# Fitting a nanobody to the helical face of an acyl carrier protein

How do you grip a greasy patch bordered by acid? That was the problem posed by this acyl carrier protein from Parasphingorhabdus. Its helical face offered methionine, valine, isoleucine and leucine side chains to bury, with carboxylates nearby that are costly to strip of water. The structures and outcomes here came from computer prediction, and real molecules may behave differently.

Target: MMNDKFNEELADTMEIEVSQLTKDYELEESENWDSMTIVTTIALIDEHFGKSIDGEKLADCKTLGDIYGLIEAS

Starting nanobody: EVQLVESGGGLVQPGGSLRLSCAASGRTDSIVIMAWFRQAPGQEREFVAGIDLKYGIKLYADSVRGRFTNSRDNSKNTLYLQMNSLRAEDTAVYYCAALVRLTPTLPNHPSIYDYWGQGTLVTVSS

Folding the sequences together gives this model.
């Protein structure tokens, strides 16, 4: 199950509406999925899930669903 | 406590280059991001470049991308900023900053940084 608070904060970071952040949302097609937002997302994942994830693996994610898969694998 | 000391500022002509250094001391093992900001007279501090020390993620403001390169030495206690193709609008006091805990706020916001150097002046003028 996706985490509503995490999705809201991620959408704010990426400057998009949270309604756009479906499991299939394409991260790399966003103008705002870059090094700056990736570093911030590492912090968000630690805050909301208590997990420390590899930034290189996060940068390789293609969709929001990939991010959640990485979080669960941690 | 972390102390940051910048050096390398000076007067340079347009098109020239400078290399800034930021030496960190004290509890440097606590630092997660080191960054450069700059401030021109009458303006707010502006993010220039940064590096995440755990994963090596390099960050650049759009205005300097392709002209400035940040790097660090093997000890991870010194951050460098190589500034090439300098322009008059790059004239500013350059500050080194350190963040000791990642936050969900974008790292280009100066308000999240815990420690600051006193700055080094870069003047780009004919």
């Amino acid at each position: 199950m996706m985490n509503d608070k995490f999705n809201e904060e991620l959408a704010d970071t990426m400057e998009i509406e949270v309604s756009q952040l479906t499991k299939d949302y394409e991260l790399e097609e966003s103008e705002n999925w870059d090094s700056m937002t990736i570093v911030t997302t590492i912090a968000l994942i630690d805050e909301h899930f208590g997990k420390s994830i590899d930034g290189e693996k996060l940068a390789d994610c293609k969709t929001l669903g990939d991010i959640y898969g990485l979080i669960e694998a941690s | 406590e972390v102390q940051l000391v910048e050096s390398g500022g000076g007067l340079v002509q347009p098109g020239g280059s400078l290399r800034l250094s930021c030496a960190a001391s004290g509890r440097t093992d606590s630092i997660v991001i080191m960054a450069w900001f700059r401030q021109a007279p009458g303006q707010e501090r502006e993010f220039v470049a940064g590096i995440d020390l755990k994963y090596g993620i390099k960050l650049y403001a759009d205005s300097v991308r392709g002209r400035f390169t940040n790097s660090r030495d093997n000890s991870k206690n010194t951050l460098y900023l190589q500034m090439n193709s300098l322009r008059a609008e790059d004239t500013a006091v350059y500050y080194c900053a350190a963040l000791v805990r990642l936050t969900p706020t974008l790292p280009n916001h100066p308000s999240i940084y815990d420690y600051w150097g006193q700055g080094t002046l870069v003047t780009v003028s004919s």

Numbering runs sequentially along each chain, without an antibody scheme. All mutations were in the nanobody, and each mutant was compared with the template, the best design up to that point.

At the start, the nanobody's framework F47, CDR2 L59 and CDR3 residues 106 to 108 gathered around target M36. Its CDR2 also reached across target V39 and I42, while CDR3 covered target A43 and L44.

## CDR3 along the helix

We began with P104L/L106R, and predicted binding was weaker. In this CDR3 pair, P104 had rested on target L44, and L106 on target M36 and T37. The mutant had no reliable docking position, so its new contacts were unknown.

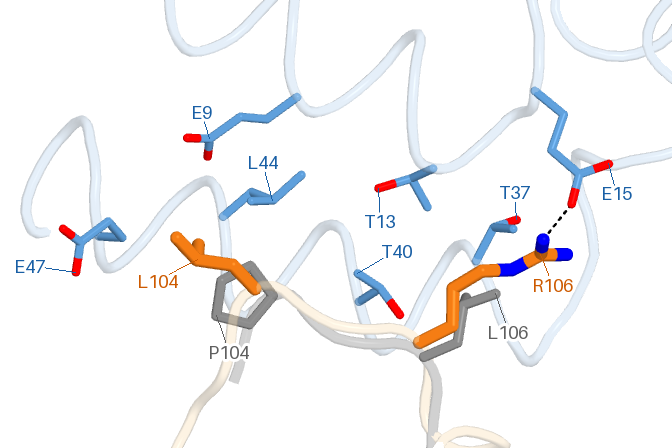
P104L/L106R near target T37, T40 and L44, with old side chains in gray, new ones in orange and target residues in blue. Dashes in these pictures mark polar contacts in a single prediction; the description keeps to bonds found in a majority of the models.

P104L/N108D also underperformed in silico. N108 had leaned on target M36, and again the complex was uncertain. Proline restricts a loop's backbone, so its loss, shared by both mutants, may have loosened CDR3.

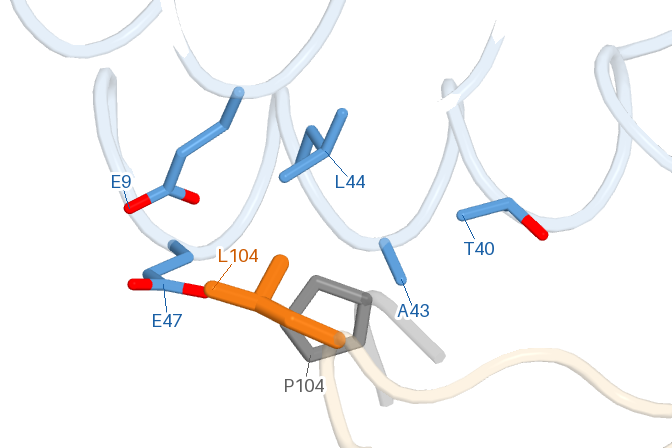
P104L overlaid on the template's pose, near target E9 and L44.

With I57T/P107F, predicted binding weakened. I57 in CDR2 had covered target S35 and V39, and P107 in CDR3 had met target M36. No dependable pose emerged. Either the polar threonine or the bulky ring could have disturbed that packing.

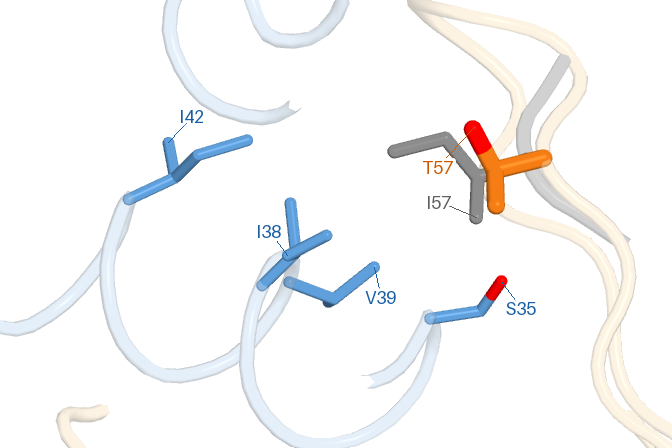
I57T overlaid on the template's pose, beside target S35 and V39.

I33Q/P104R underperformed in silico too. I33 in CDR1 had only grazed target V39, while P104 had lain against target L44. The model could not place the mutant convincingly, perhaps because polar groups now faced nonpolar surface.

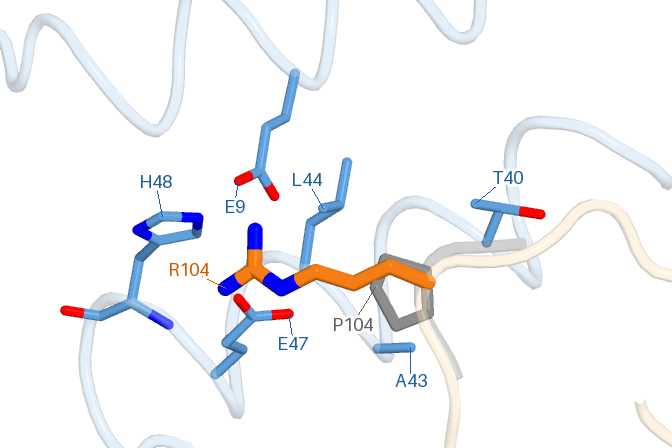
P104R overlaid on the template's pose, near target L44 and E47.

## The flanking contacts of CDR2 and CDR3

Y55T/P104V gave weaker predicted binding. Y55 in CDR2 had lain against target I42 and D54 and hydrogen-bonded to the backbone of target I53, a reach that threonine probably could not match. But the pose was unresolved, and valine had also displaced the proline on target L44.

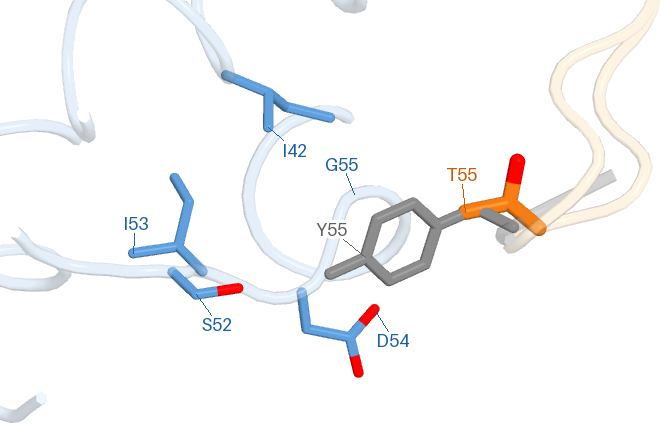
Y55T overlaid on the template's pose, near target I42, I53 and D54.

Next came L102F/T105W in CDR3, which underperformed in silico. L102 had sat on target A43, and T105 had brushed target T40. The added rings may have crowded the helix, though no trustworthy complex was available to show it.

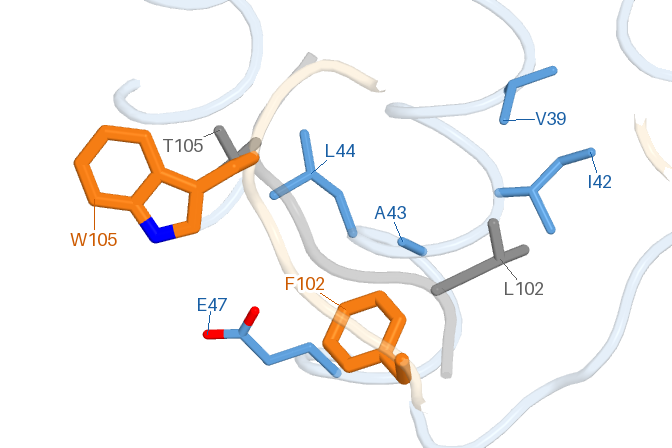
L102F/T105W overlaid on the template's pose, near target A43 and L44.

Predicted binding was also weaker for Y55T/L106Y. It gave up the tyrosine that reached target I53 and exchanged the leucine on target M36 and T37 for a rigid ring. Its placement was uncertain, and either change could have been responsible.

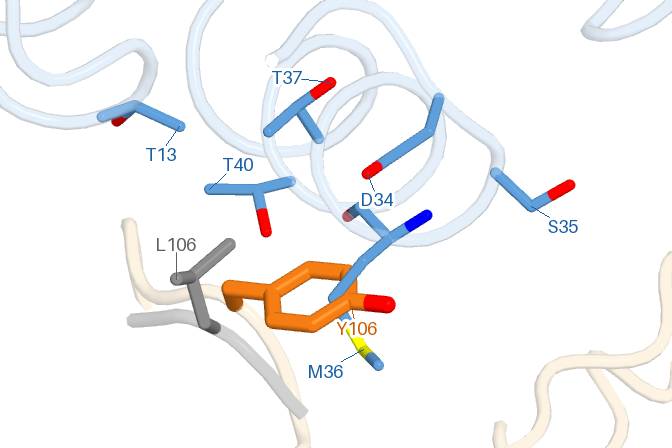
L106Y overlaid on the template's pose, near target M36 and T37.

I33V/T103L underperformed in silico. I33 had only skimmed target V39, and T103 in CDR3 had skimmed target T40 and A43. These light contacts did not explain why the mutant lacked a convincing pose.

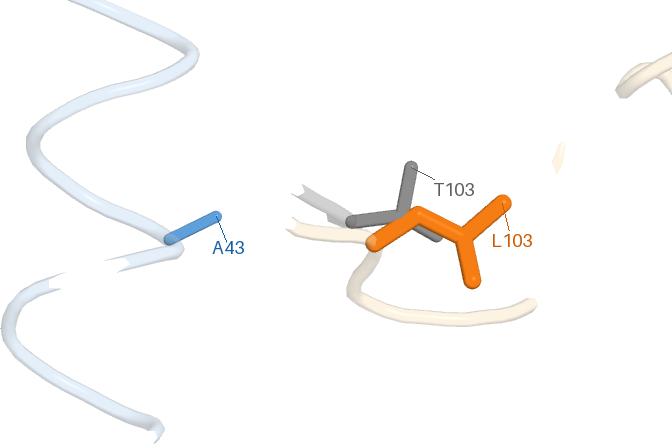
T103L beside target A43.

Y55W/I57L outperformed the template in silico. W55 kept tyrosine's packing on target I42 and D54, extended to target G55 and E56, and hydrogen-bonded to target D54 instead of I53. L57 sat more lightly than isoleucine had, brushing target S35, I38 and V39.

Elsewhere, nanobody D52 met target V39, L102 met target I42, and the K58 backbone bonded to target S35, while nanobody K54 lost its hydrogen bond to target S52. The broader indole ring plausibly helped, although neither mutation was tested alone. Both were carried forward in the new template.

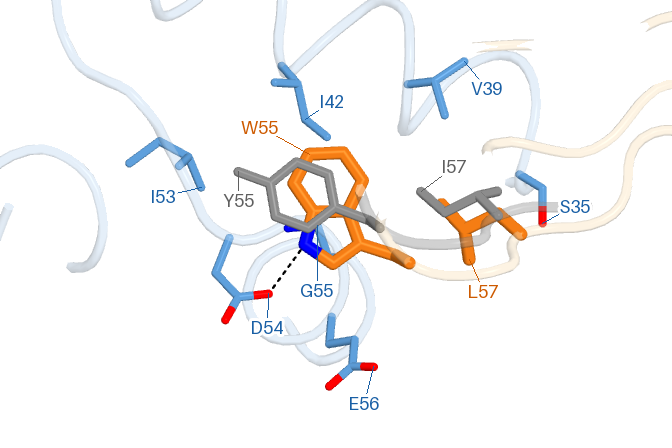
Y55W/I57L near target V39, I42, D54, G55 and E56.

## Around the target's M36 and V39

On that template, L106R/N108D weakened predicted binding. L106 had covered target M36, T37 and T40, but arginine retained only M36. D108 stayed on that methionine, as asparagine had. Packing also slipped between nanobody D52 and target V39, W55 and target E56, and P104 and target A43. The new charges apparently earned nothing to offset those losses.

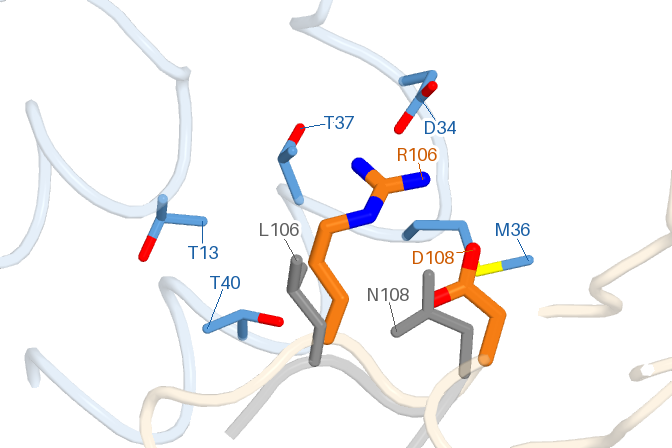
L106R/N108D near target D34, M36, T37 and T40.

V32R/D52F underperformed badly in silico. V32 in CDR1 had made no steady contact, while D52 in CDR2 had rested on target V39. Phenylalanine might seem a natural partner for valine, but this mutant could not be docked with confidence, and the cause remained unclear.

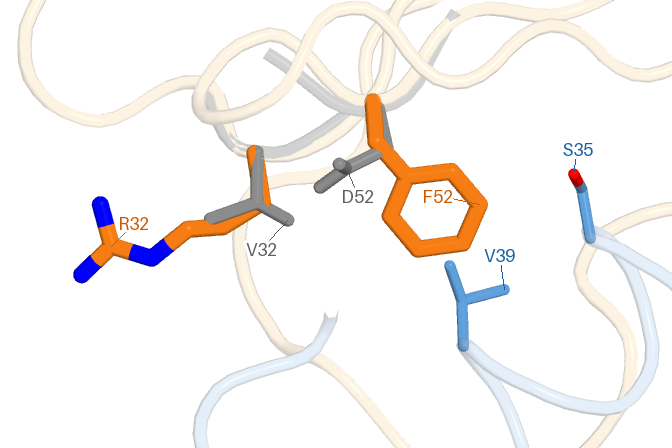
V32R/D52F overlaid on the template's pose, near target S35 and V39.

For D52F/N108D, predicted binding was likewise far weaker. The mutations replaced the aspartate on target V39 and the asparagine on target M36, and no credible complex remained to explain the drop.

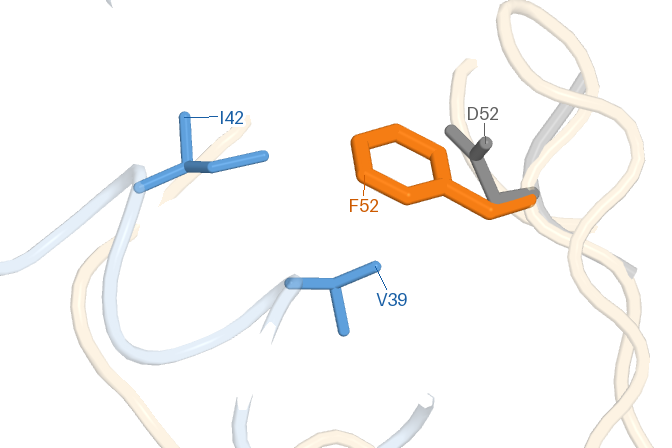
D52F overlaid on the template's pose, beside target V39 and I42.

L102Y/N108G underperformed in silico. Y102 lay on target A43, whereas leucine had met I42, and G108 scarcely reached target M36. Nanobody I33 gained packing on target V39. Removing a side chain from beside the methionine may have outweighed that gain.

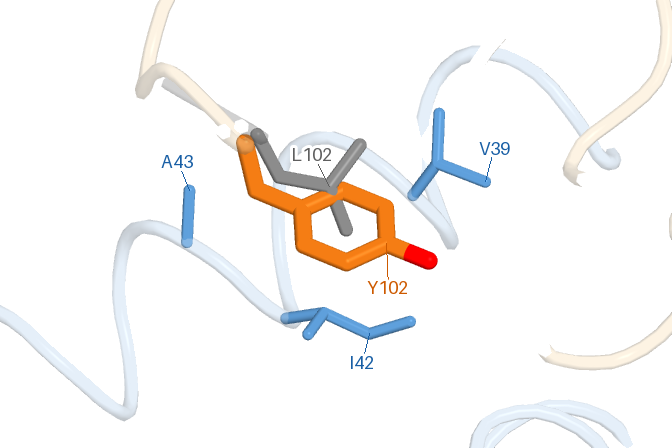
L102Y near target V39, I42 and A43.

D52F/L106R strengthened predicted binding, and the pose shifted. Where aspartate had touched only target V39, F52 spread over V39, T40 and A43. R106 gave up leucine's contact with target T40 but kept M36, hydrogen-bonded to target T37 and formed a salt bridge with target D34. Nanobody W55 left target I42 and D54 to lie on A43 and hydrogen-bond to D46, and nanobody K54 formed a salt bridge with that same aspartate.

Each mutation had fared poorly with other partners, which suggested that they worked together: the ring covered nonpolar surface in a pose that let arginine reach an acid. This mutant became the template.

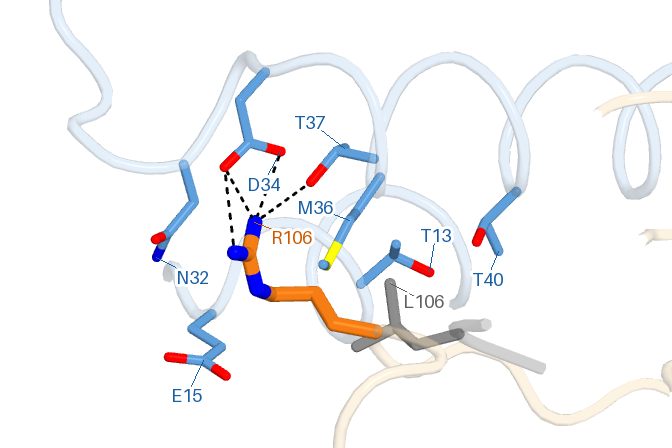
L106R near target D34, M36, T37 and T40.

L59Y/N108L made predicted binding much weaker. L59 had spanned target S35, M36 and V39, and tyrosine kept only the latter pair. L108 met target M36, as asparagine had. Such modest contact changes did not account for so large a drop.

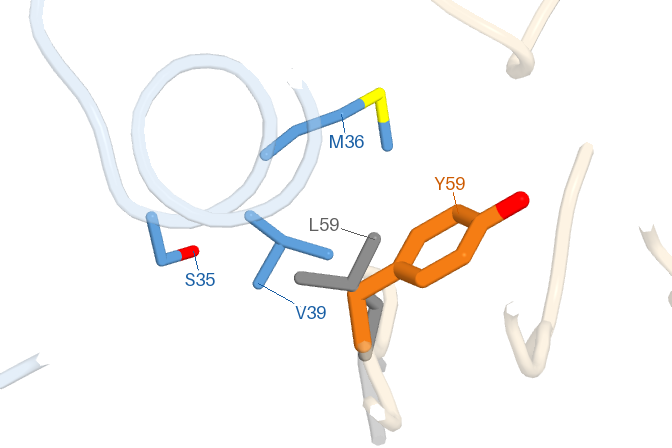
L59Y beside target S35, M36 and V39.

N108D alone outperformed the template in silico and was carried forward. Residue 108 still lay on target M36, but nanobody R106 gained a hydrogen bond to target N32 and traded its hydrogen bond to target T37 for packing. The aspartate may have helped position that arginine. Here the credit belonged to one mutation, yet it depended on context: N108D had underperformed alongside either D52F or L106R without the other.

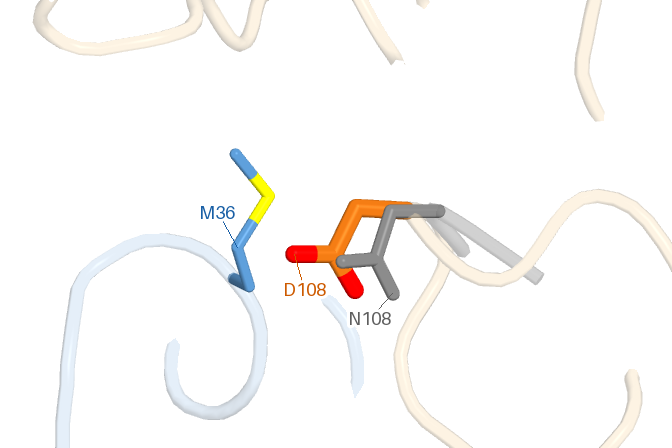
N108D beside target M36.

## The helix surface and its acidic rim

With L59A/T105I, predicted binding was weaker. Alanine kept target M36 but lost leucine's contacts with S35 and V39. T105 had brushed target T13 and T40, and isoleucine brushed only T40. Nanobody P104 also left target L44, and R106 lost its bond to target N32. Shortening residue 59 probably left a gap, though its effect was not isolated.

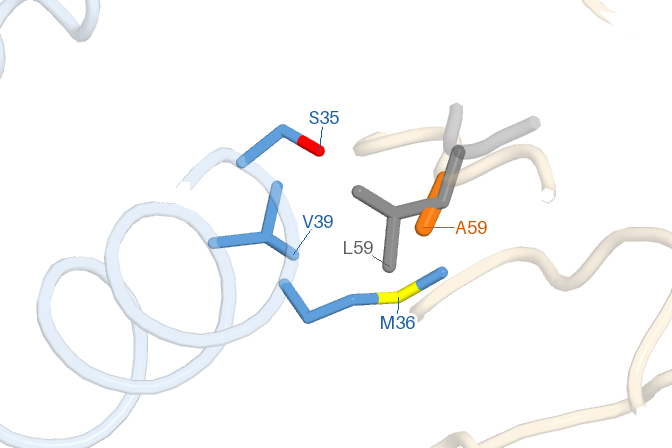
L59A beside target S35, M36 and V39.

W55R/P107L underperformed by a wide margin in silico. W55 had packed against target A43 and D46 and hydrogen-bonded to D46. Arginine formed a salt bridge with that aspartate and touched target S52, but left A43. L107 replaced proline's packing on target M36 with a backbone hydrogen bond to it and a contact with V39. Nanobody K54 gained packing on target D46, while F52 came away from target V39 and T40. The new polar bonds seemingly could not repay the lost aromatic packing.

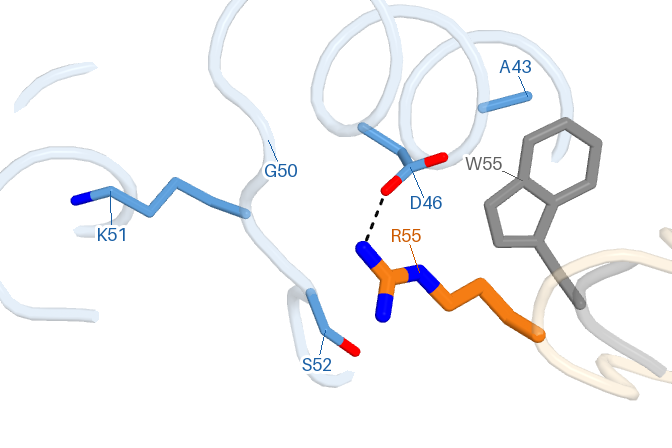
W55R near target A43, D46 and S52.

## The whole interface

The best design carried D52F/Y55W/I57L/L106R/N108D. Its predicted binding was far stronger than that of the starting nanobody, and its interface was modelled with confidence.

Final nanobody: EVQLVESGGGLVQPGGSLRLSCAASGRTDSIVIMAWFRQAPGQEREFVAGIFLKWGLKLYADSVRGRFTNSRDNSKNTLYLQMNSLRAEDTAVYYCAALVRLTPTRPDHPSIYDYWGQGTLVTVSS

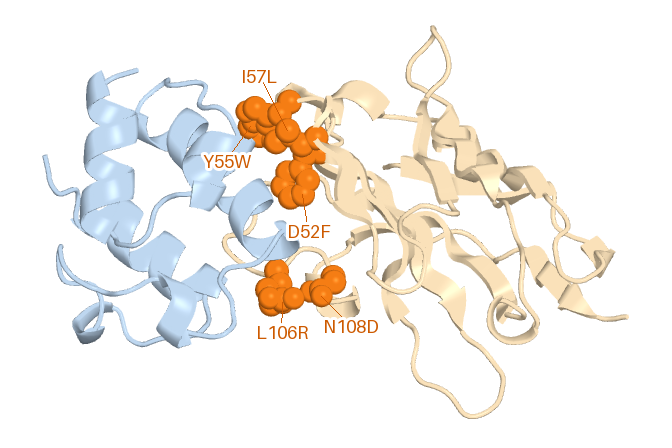
The final complex, with the target in pale blue, the nanobody in pale orange and the side chains changed from the start as orange spheres.

The predictions favored a well-covered nonpolar center. Nanobody F47, L59, R106, P107 and D108 surrounded target M36. An aromatic ring at nanobody position 52 covered target V39, T40 and A43, while leucines at 57 and 102 covered target V39 and I42, and A43 and L44, respectively. Nanobody P104 lay against target E9 and L44, with its backbone hydrogen-bonded to target T13.

At the rim, they favored positive charges that could reach an acid while the center stayed packed: nanobody K54 for target D46, and R106 for target D34. Tryptophan at 55 supplied both a broad ring and a hydrogen bond donor. F52 and R106 were favored as a pair, and D108 only once both were present.

The predictions disfavored mutants that replaced the CDR3 prolines at 104 or 107, removed the aromatic ring at 55, put a ring at 102, or made L59 larger or smaller. Those changes all came with a second mutation, so they are cautions rather than firm rules. Overall, the modelled target preferred close nonpolar packing on its helix, with salt bridges added at the edges where they did not disturb it.